# Designing a minibinder for the regulatory protein RecX

Target sequence: MKPSIDQTDEQSDDRSNDAQQAEEVLVRLMARREHSAQELRQKLKQRGFDHNVVELVLEKAQQQGWQSDQRFAQVWVRTCIARGDGARKINAQAQQKGLSSELIQQALAAEQPNWSDACFERLLRKFGEQPPQDQKQRDKIMRHLLQRGFSFDEIKRALERQRQGDAD

Starting binder sequence: MESEEERAAIYRGLMKIYIHLYRDFLEKLDEEAIRLGFSEEERREMREEFEAIFDFLFEVLKRLVRSS

Predicted starting complex, target first:
Amino acid sequence: MKPSIDQTDEQSDDRSNDAQQAEEVLVRLMARREHSAQELRQKLKQRGFDHNVVELVLEKAQQQGWQSDQRFAQVWVRTCIARGDGARKINAQAQQKGLSSELIQQALAAEQPNWSDACFERLLRKFGEQPPQDQKQRDKIMRHLLQRGFSFDEIKRALERQRQGDAD
Amino acid sequence: MESEEERAAIYRGLMKIYIHLYRDFLEKLDEEAIRLGFSEEERREMREEFEAIFDFLFEVLKRLVRSS
Repeated sequence: MKPSIDQTDEQSDDRSNDAQQAEEVLVRLMARREHSAQELRQKLKQRGFDHNVVELVLEKAQQQGWQSDQRFAQVWVRTCIARGDGARKINAQAQQKGLSSELIQQALAAEQPNWSDACFERLLRKFGEQPPQDQKQRDKIMRHLLQRGFSFDEIKRALERQRQGDAD
Repeated sequence: MESEEERAAIYRGLMKIYIHLYRDFLEKLDEEAIRLGFSEEERREMREEFEAIFDFLFEVLKRLVRSS
């Protein structure tokens, strides 16, 4: 009734068509912004493409230079720094995006952020110039800046700068 | 055979150009809209309209390379 050769040919054609469709989606996603490889996997899987098709198309896109985790890391790190994230938060979120520690360190080295200044600017923006009046307020500040990814030493220096810069 | 390889190479090159052109245009559009005082909602609407134009361009490019 159904020759196995015909079924094999239909399956091969369906996979080739699916790969072409997934590639077209990938190109349009990449045109709108840089993506990490893990972001593309998630978005293509949400569109219903089979795992094997997604990996094939992603590997091709990387070989063609359409997608690069290195370029994504550079753009994404710059964005994180601009919104006031500390180094620990950036590194933790980078792992969720599938970026290696080496790529993130390269992107951070290229930006050369001053973490002490960044922490101080975040402190002033969120809590204002008035130093904490009691330990409860100080603990609230500490918890917030730790959650933003700043180190204990960076926070201590930021609090000291706040106290020295403006008693009024 | 050689024509097929040349066509595939042209397709890949056009896709790379399409990706970079799209991003460059949208970045410049947003920068100018901010300078002119457009709201975030207005900029989002403008972006969506131009994204549709670029989606159409993508379909045209596919026809020029794949169609014979």

All structures and outcomes here are computed, so each verdict reflects a modelled interface rather than a laboratory measurement.

## The binder's helices against the target

Where does the I19V/R23K/K62R mutant land relative to the running best, for now the starting design?

Prediction: Below it. Binder Ile19 originally rests against target Val27, Met30, Ala31 and Trp66, while binder Arg23 and Lys62 form salt bridges with target Glu34 and Glu24, respectively. The mutations look conservative, yet no reliable complex emerges, and their effects cannot be separated.

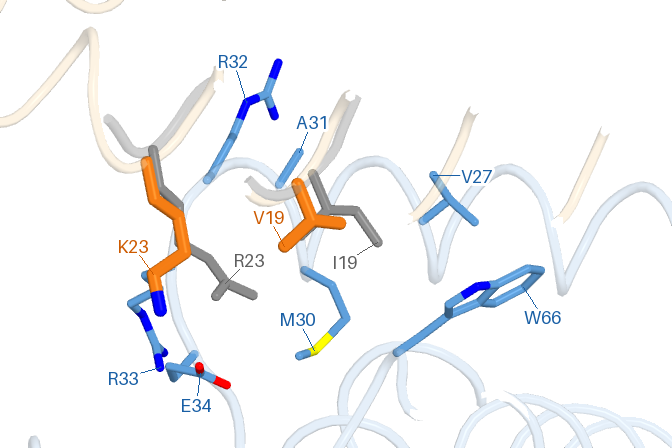
R23K and I19V overlaid on the earlier pose near target Val27, Met30, Glu34 and Trp66, with old side chains gray, new ones orange and target residues blue. These views use one predicted model apiece and draw its polar contacts as dashes; the text counts only contacts that most of the models share.

Is Y11H/K16W/I19Y predicted to strengthen or weaken binding?

Prediction: Weaken it. In the running best, binder Tyr11 hydrogen-bonds to target Glu23, and binder Lys16 lies against target Trp66. Larger rings at 16 and 19 might crowd that surface, but the mutant's placement is too uncertain to tell.

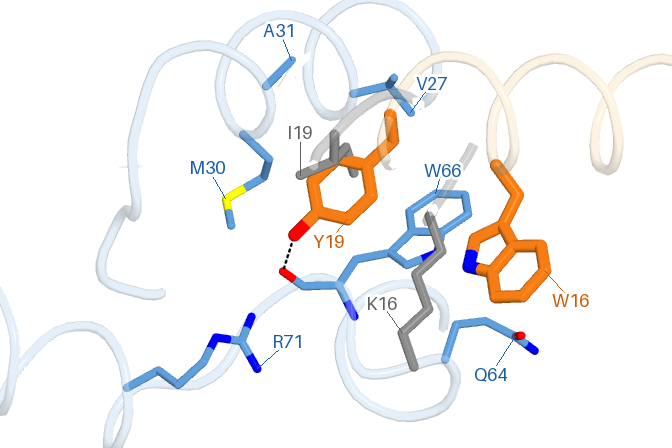
I19Y and K16W near target Val27, Met30, Ala31 and Trp66.

Would K16Y impair recognition of the target?

Prediction: No, it stays steady. Binder Tyr16 keeps lysine's contact with target Trp66 and also reaches Gly65. The positive charge seems dispensable here, but the ring brings no clear gain and is not adopted.

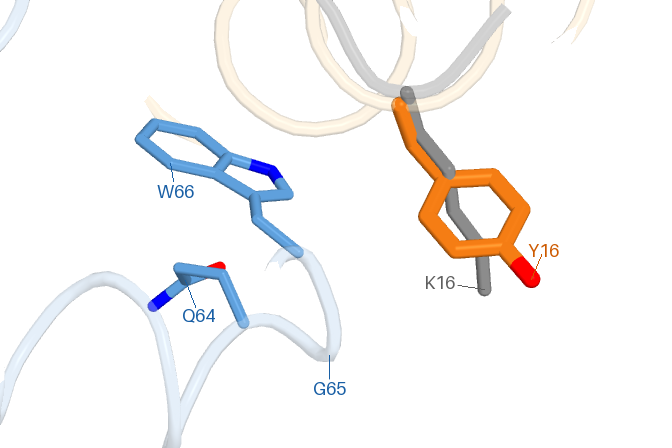
K16Y beside target Gln64, Gly65 and Trp66.

How does F58R compare with the running best?

Prediction: It falls below. Phe58, on the binder's second helix, covers target Glu24, Val27 and Arg28. With arginine, no dependable pose is found, perhaps because a charged chain makes a poor cover for valine and repels Arg28.

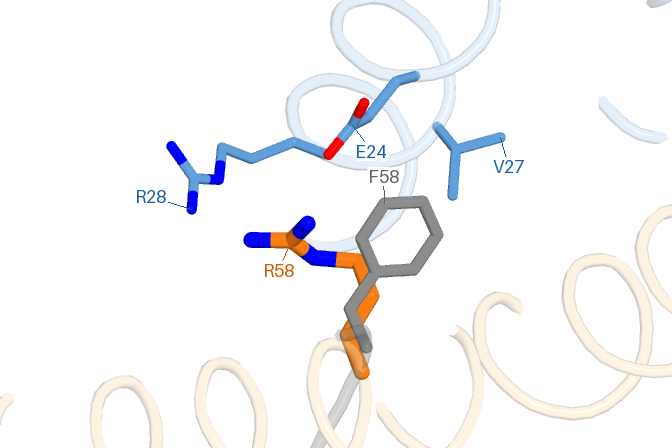
F58R beside target Glu24, Val27 and Arg28.

Does I17A strengthen or weaken predicted binding?

Prediction: Neither; it stays about the same. Binder position 17 makes no lasting target contact with either side chain, which probably explains the tolerance. Isoleucine stays.

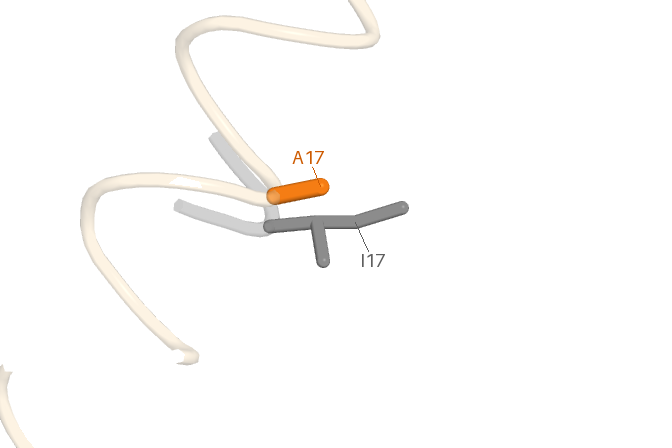
I17A, with no target residue close enough to draw.

## Around the target's Ala31 and Val27

R23N/R66L would impair recognition. True?

Prediction: True. Binder Arg23 hydrogen-bonds to the target's Met30 backbone and lies along Arg33 and Glu34, while binder Arg66 pairs with target Glu24. Neither neutral replacement can form a salt bridge, and the mutant has no trustworthy placement. Either loss could matter.

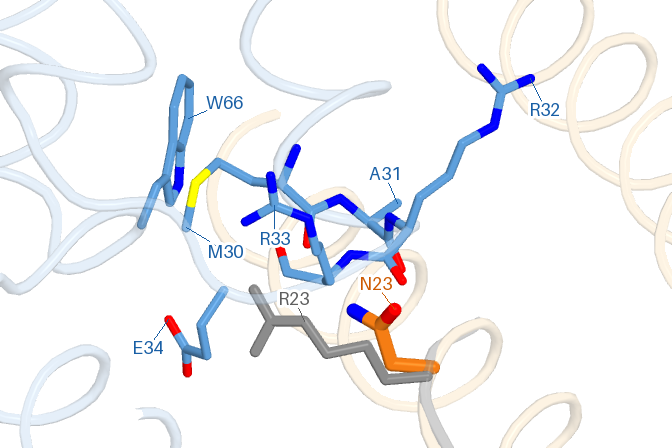
R23N overlaid on the earlier pose near target Met30, Arg33 and Glu34.

Where does R23Y land against the running best?

Prediction: Below it. The complex becomes uncertain with this mutation alone. Tyrosine cannot reproduce binder Arg23's charge pairing with target Glu34, suggesting that this pairing helps hold the first helix in place.

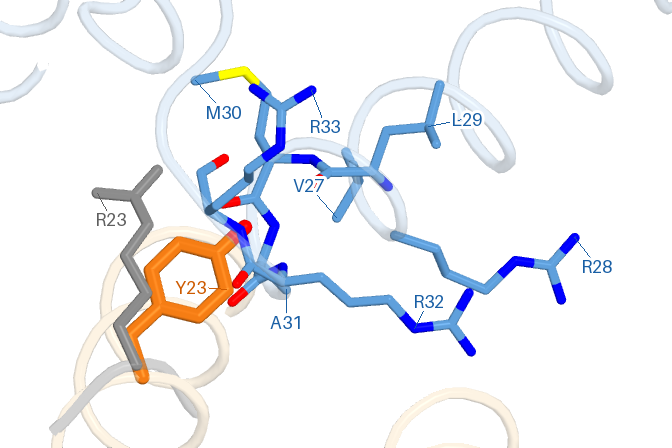
R23Y overlaid on the earlier pose near target Met30, Ala31, Arg32 and Arg33.

Is Y18F expected to strengthen or weaken binding?

Prediction: Weaken it. Binder Tyr18 sits against target Val27 and Ala31, and removing its hydroxyl leaves no reliable pose. That hydroxyl has no modelled hydrogen bond to the target, so the contacts do not explain the result.

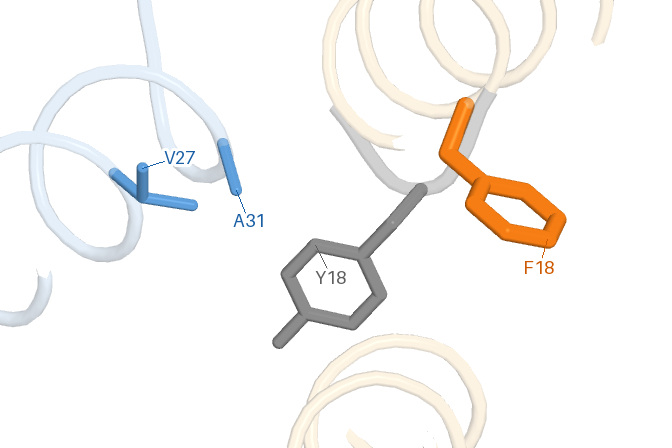
Y18F beside target Val27 and Ala31.

Would M15Y/S67A impair recognition?

Prediction: No, it improves greatly, and this mutant becomes the running best. Binder Tyr15 keeps methionine's contacts with target Val27 and Trp66 and extends to Glu23. A broad ring plausibly covers this largely nonpolar patch better. Binder position 67 has no steady contact before or after, making Tyr15 the likelier contributor, though neither mutation is tested alone.

The gain comes despite losses: binder Tyr11 no longer bonds to target Glu23, and binder Arg12 and Tyr18 stop resting against Gln64 and Val27, respectively.

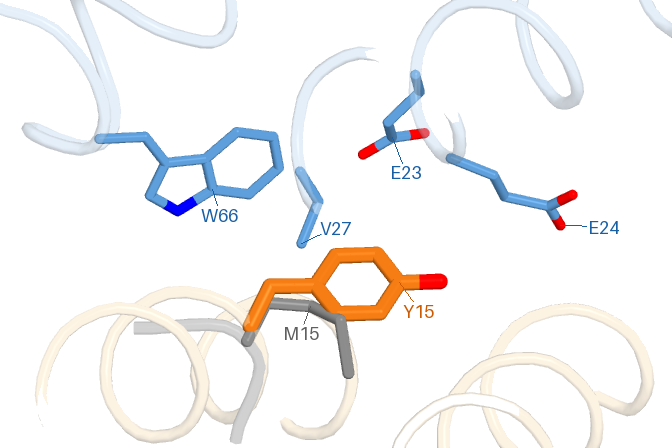
M15Y among target Glu23, Glu24, Val27 and Trp66.

## The target's Arg32 to Glu34 stretch

Where does R23Q land relative to the running best?

Prediction: Far below it. Glutamine can donate hydrogen bonds but lacks the charge that binder Arg23 offers target Glu34. No convincing complex forms, consistent with a need for that salt bridge.

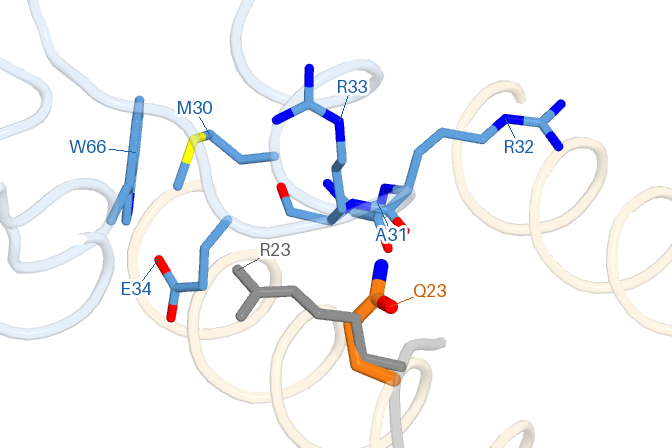
R23Q overlaid on the earlier pose near target Met30, Arg33 and Glu34.

Does E5A/R23Q/K62R strengthen or weaken predicted binding?

Prediction: It weakens it greatly. In the running best, binder Glu5 has no steady contact and binder Lys62 leans on target Glu24. The pose is again unresolved, so changing these two does not make up for R23Q.

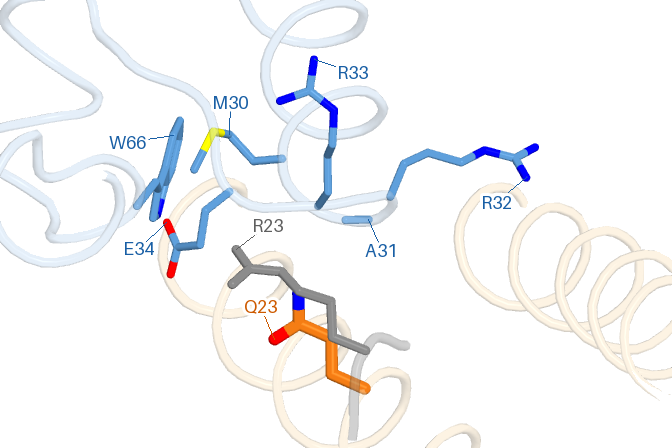
R23Q from the triple mutant, overlaid on the earlier pose near target Ala31, Arg33 and Glu34.

Y22V would impair recognition. True?

Prediction: Not true; recognition improves, and the mutation joins the running best. Binder Tyr22 touches target Ala31 and Arg32, whereas valine touches only Ala31. Meanwhile, binder Arg23 gains a backbone-to-backbone hydrogen bond with Ala31, binder Arg47 bonds to the Arg32 backbone, and binder Glu51 settles against Arg32. The smaller side chain seems to let its neighbours approach more closely.

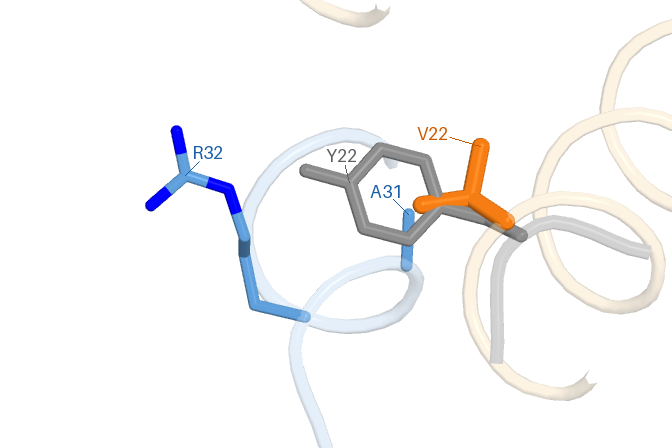
Y22V beside target Ala31 and Arg32.

How does R23M compare with the running best?

Prediction: It lands far below, without a dependable pose. Methionine is long and flexible like binder Arg23, but it can neither pair with target Glu34 nor donate a side-chain hydrogen bond to Met30. Length alone appears insufficient.

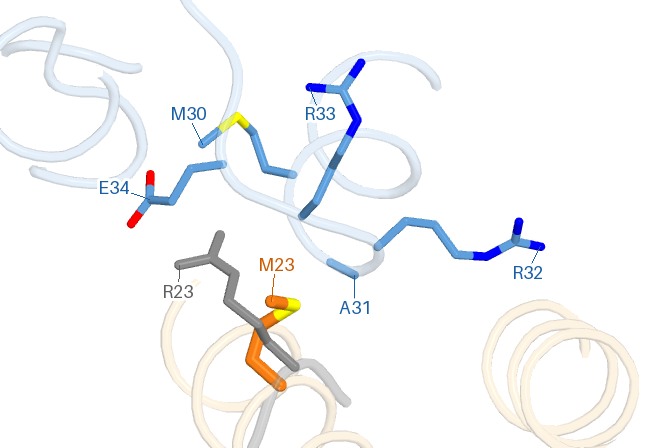
R23M overlaid on the earlier pose near target Met30, Ala31 and Glu34.

Is R23K/E51S/D55E predicted to strengthen or weaken binding?

Prediction: Weaken it greatly. Binder Lys23 keeps the salt bridge to target Glu34 but loses the hydrogen bond to Met30. Binder Ser51 gives up glutamate's contacts with target Arg32, and binder Glu55 pairs only with Arg28, where aspartate reaches both arginines.

Arg32 thus loses both acidic partners, a plausible cost, though no mutation is isolated. A regained salt bridge from binder Lys62 to target Glu24 does not compensate.

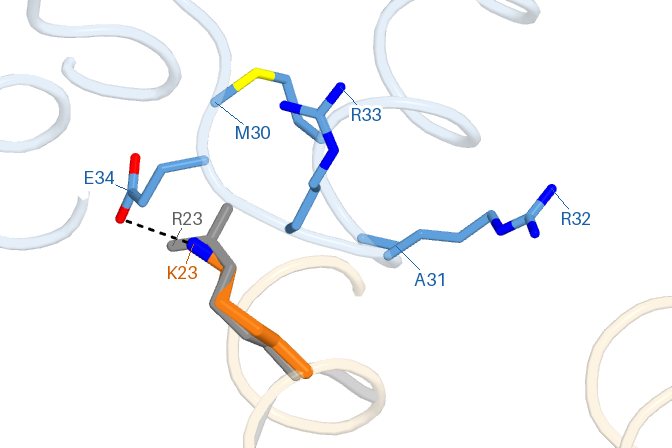
R23K near target Met30, Ala31, Arg33 and Glu34.

Would Y18E/V22I/D55H impair recognition?

Prediction: Yes, severely. Binder Tyr18 and Val22 both touch target Ala31, a nonpolar spot that probably suits glutamate poorly. Histidine also removes the negative charge that binder Asp55 offers target Arg28 and Arg32. With no reliable complex, these remain possible explanations.

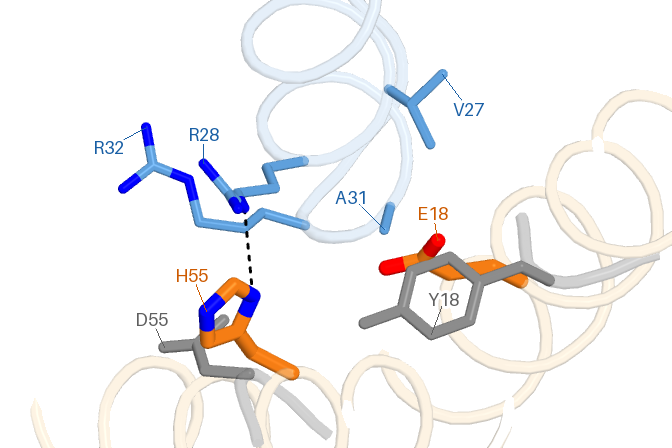
D55H and Y18E near target Val27, Arg28, Ala31 and Arg32.

Where does K16Y/H20R/R23Q land relative to the running best?

Prediction: Above it, and all three mutations are carried forward. Binder Arg20 forms a salt bridge with target Glu34, despite the like charge of nearby Arg71, where histidine had no steady contact. Binder Gln23 keeps the hydrogen bonds to the Met30 and Ala31 backbones and fits against Ala31, Arg33 and Glu34. Binder Tyr16 again covers target Gly65 and Trp66.

On earlier designs, K16Y alone is neutral and R23Q alone very costly. The likely reading is that Arg20 takes over the charge pairing and makes glutamine acceptable, although H20R is never tested separately.

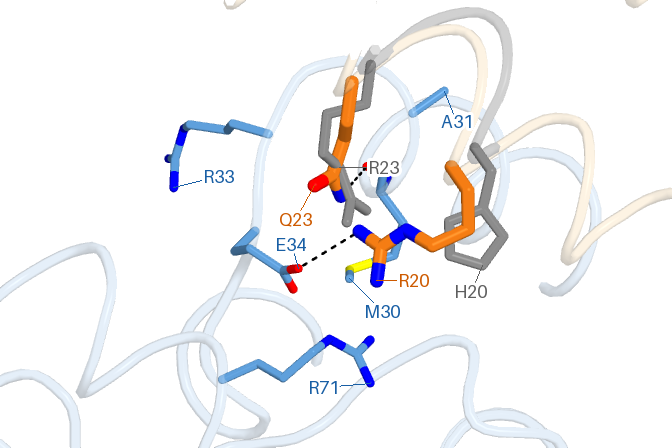
R23Q and H20R near target Met30, Ala31, Arg33, Glu34 and Arg71.

## Along the binder's two helices

Does R12P strengthen or weaken predicted binding?

Prediction: Neither, and it is not adopted. Binder Arg12 now pairs with target Glu23 but lies near the positive Lys60. Proline trades both for contact with target Gln64 and a backbone hydrogen bond to Trp66, while binder Tyr11 gains a hydrogen bond to Lys60. These changes may roughly cancel.

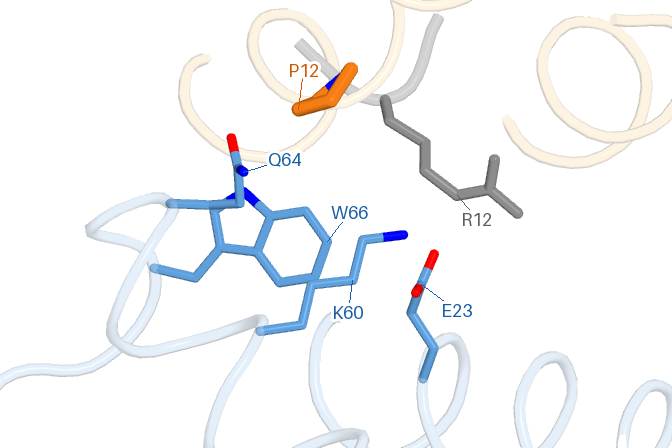
R12P near target Glu23, Lys60, Gln64 and Trp66.

F50I would impair recognition. True?

Prediction: Not true; recognition holds steady, and phenylalanine stays. Neither residue at binder position 50 makes lasting target contact. Binder Arg12 is no longer close to target Lys60, but this brings no clear benefit.

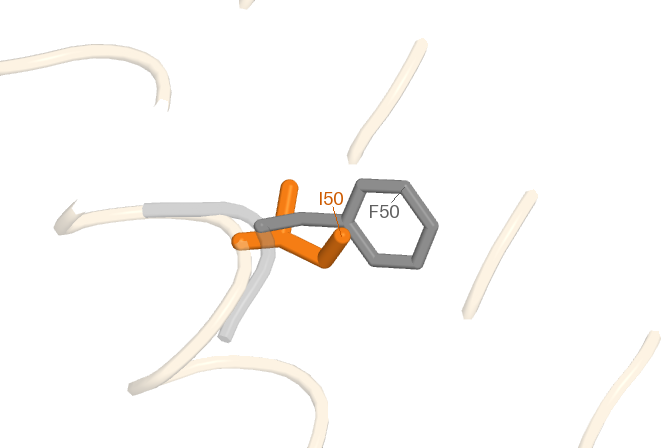
F50I, with no target residue near enough to draw.

Where does F58K land against the running best?

Prediction: Far below it, with no trustworthy pose. Lysine, like arginine before it, replaces the ring of binder Phe58 over target Glu24, Val27 and Arg28 with a positive chain. Both results suggest that nonpolar coverage matters more here than a possible pairing with Glu24.

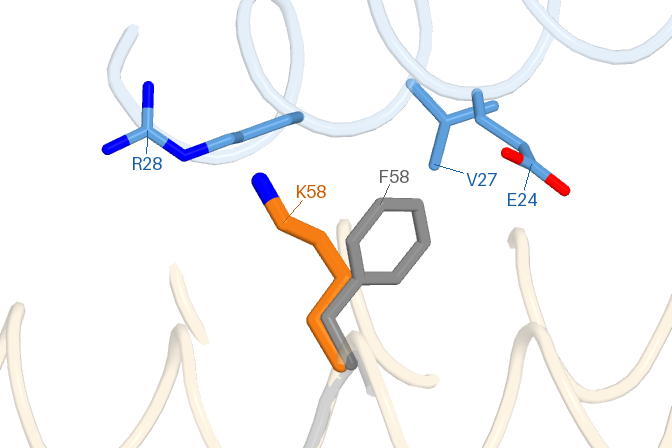
F58K overlaid on the earlier pose near target Glu24, Val27 and Arg28.

## The whole interface

The best design carries M15Y/K16Y/H20R/Y22V/R23Q/S67A. It is predicted to bind far better than the start, with a confidently modelled interface.

Final binder sequence: MESEEERAAIYRGLYYIYIRLVQDFLEKLDEEAIRLGFSEEERREMREEFEAIFDFLFEVLKRLVRAS

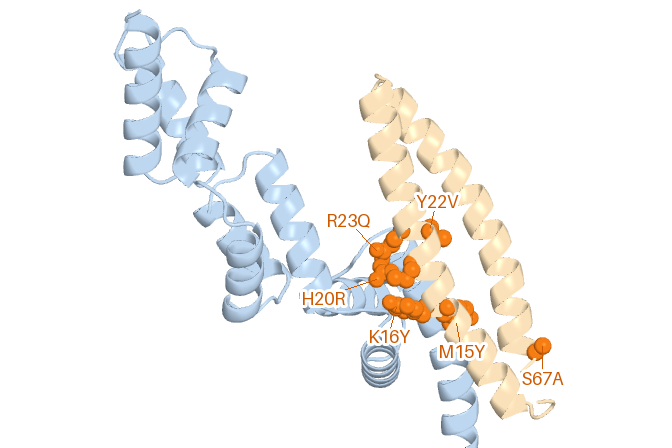
The final complex, with the target pale blue, the binder pale orange and side chains that differ from the start as orange spheres.

The predictions favor covering the target's Val27, Met30, Ala31 and Trp66 with aromatic and nonpolar side chains: binder Tyr15, Tyr18, Ile19 and Phe58, with a small valine at 22. Position 16 accepts lysine or tyrosine.

Around that core, they favor complementary charges: binder Glu51 and Asp55 for target Arg32 and Arg28, binder Arg66 for Glu24, and an arginine reaching Glu34. The target's backbone also takes hydrogen bonds, at Met30 and Ala31 from binder position 23 and at Arg32 from binder Arg47. Glutamine suits position 23 only in the design that also has Arg20.

The modelled results argue against a positive charge at binder position 58, phenylalanine at 18, stripping the acids from around target Arg32, and leaving target Glu34 without a positive partner.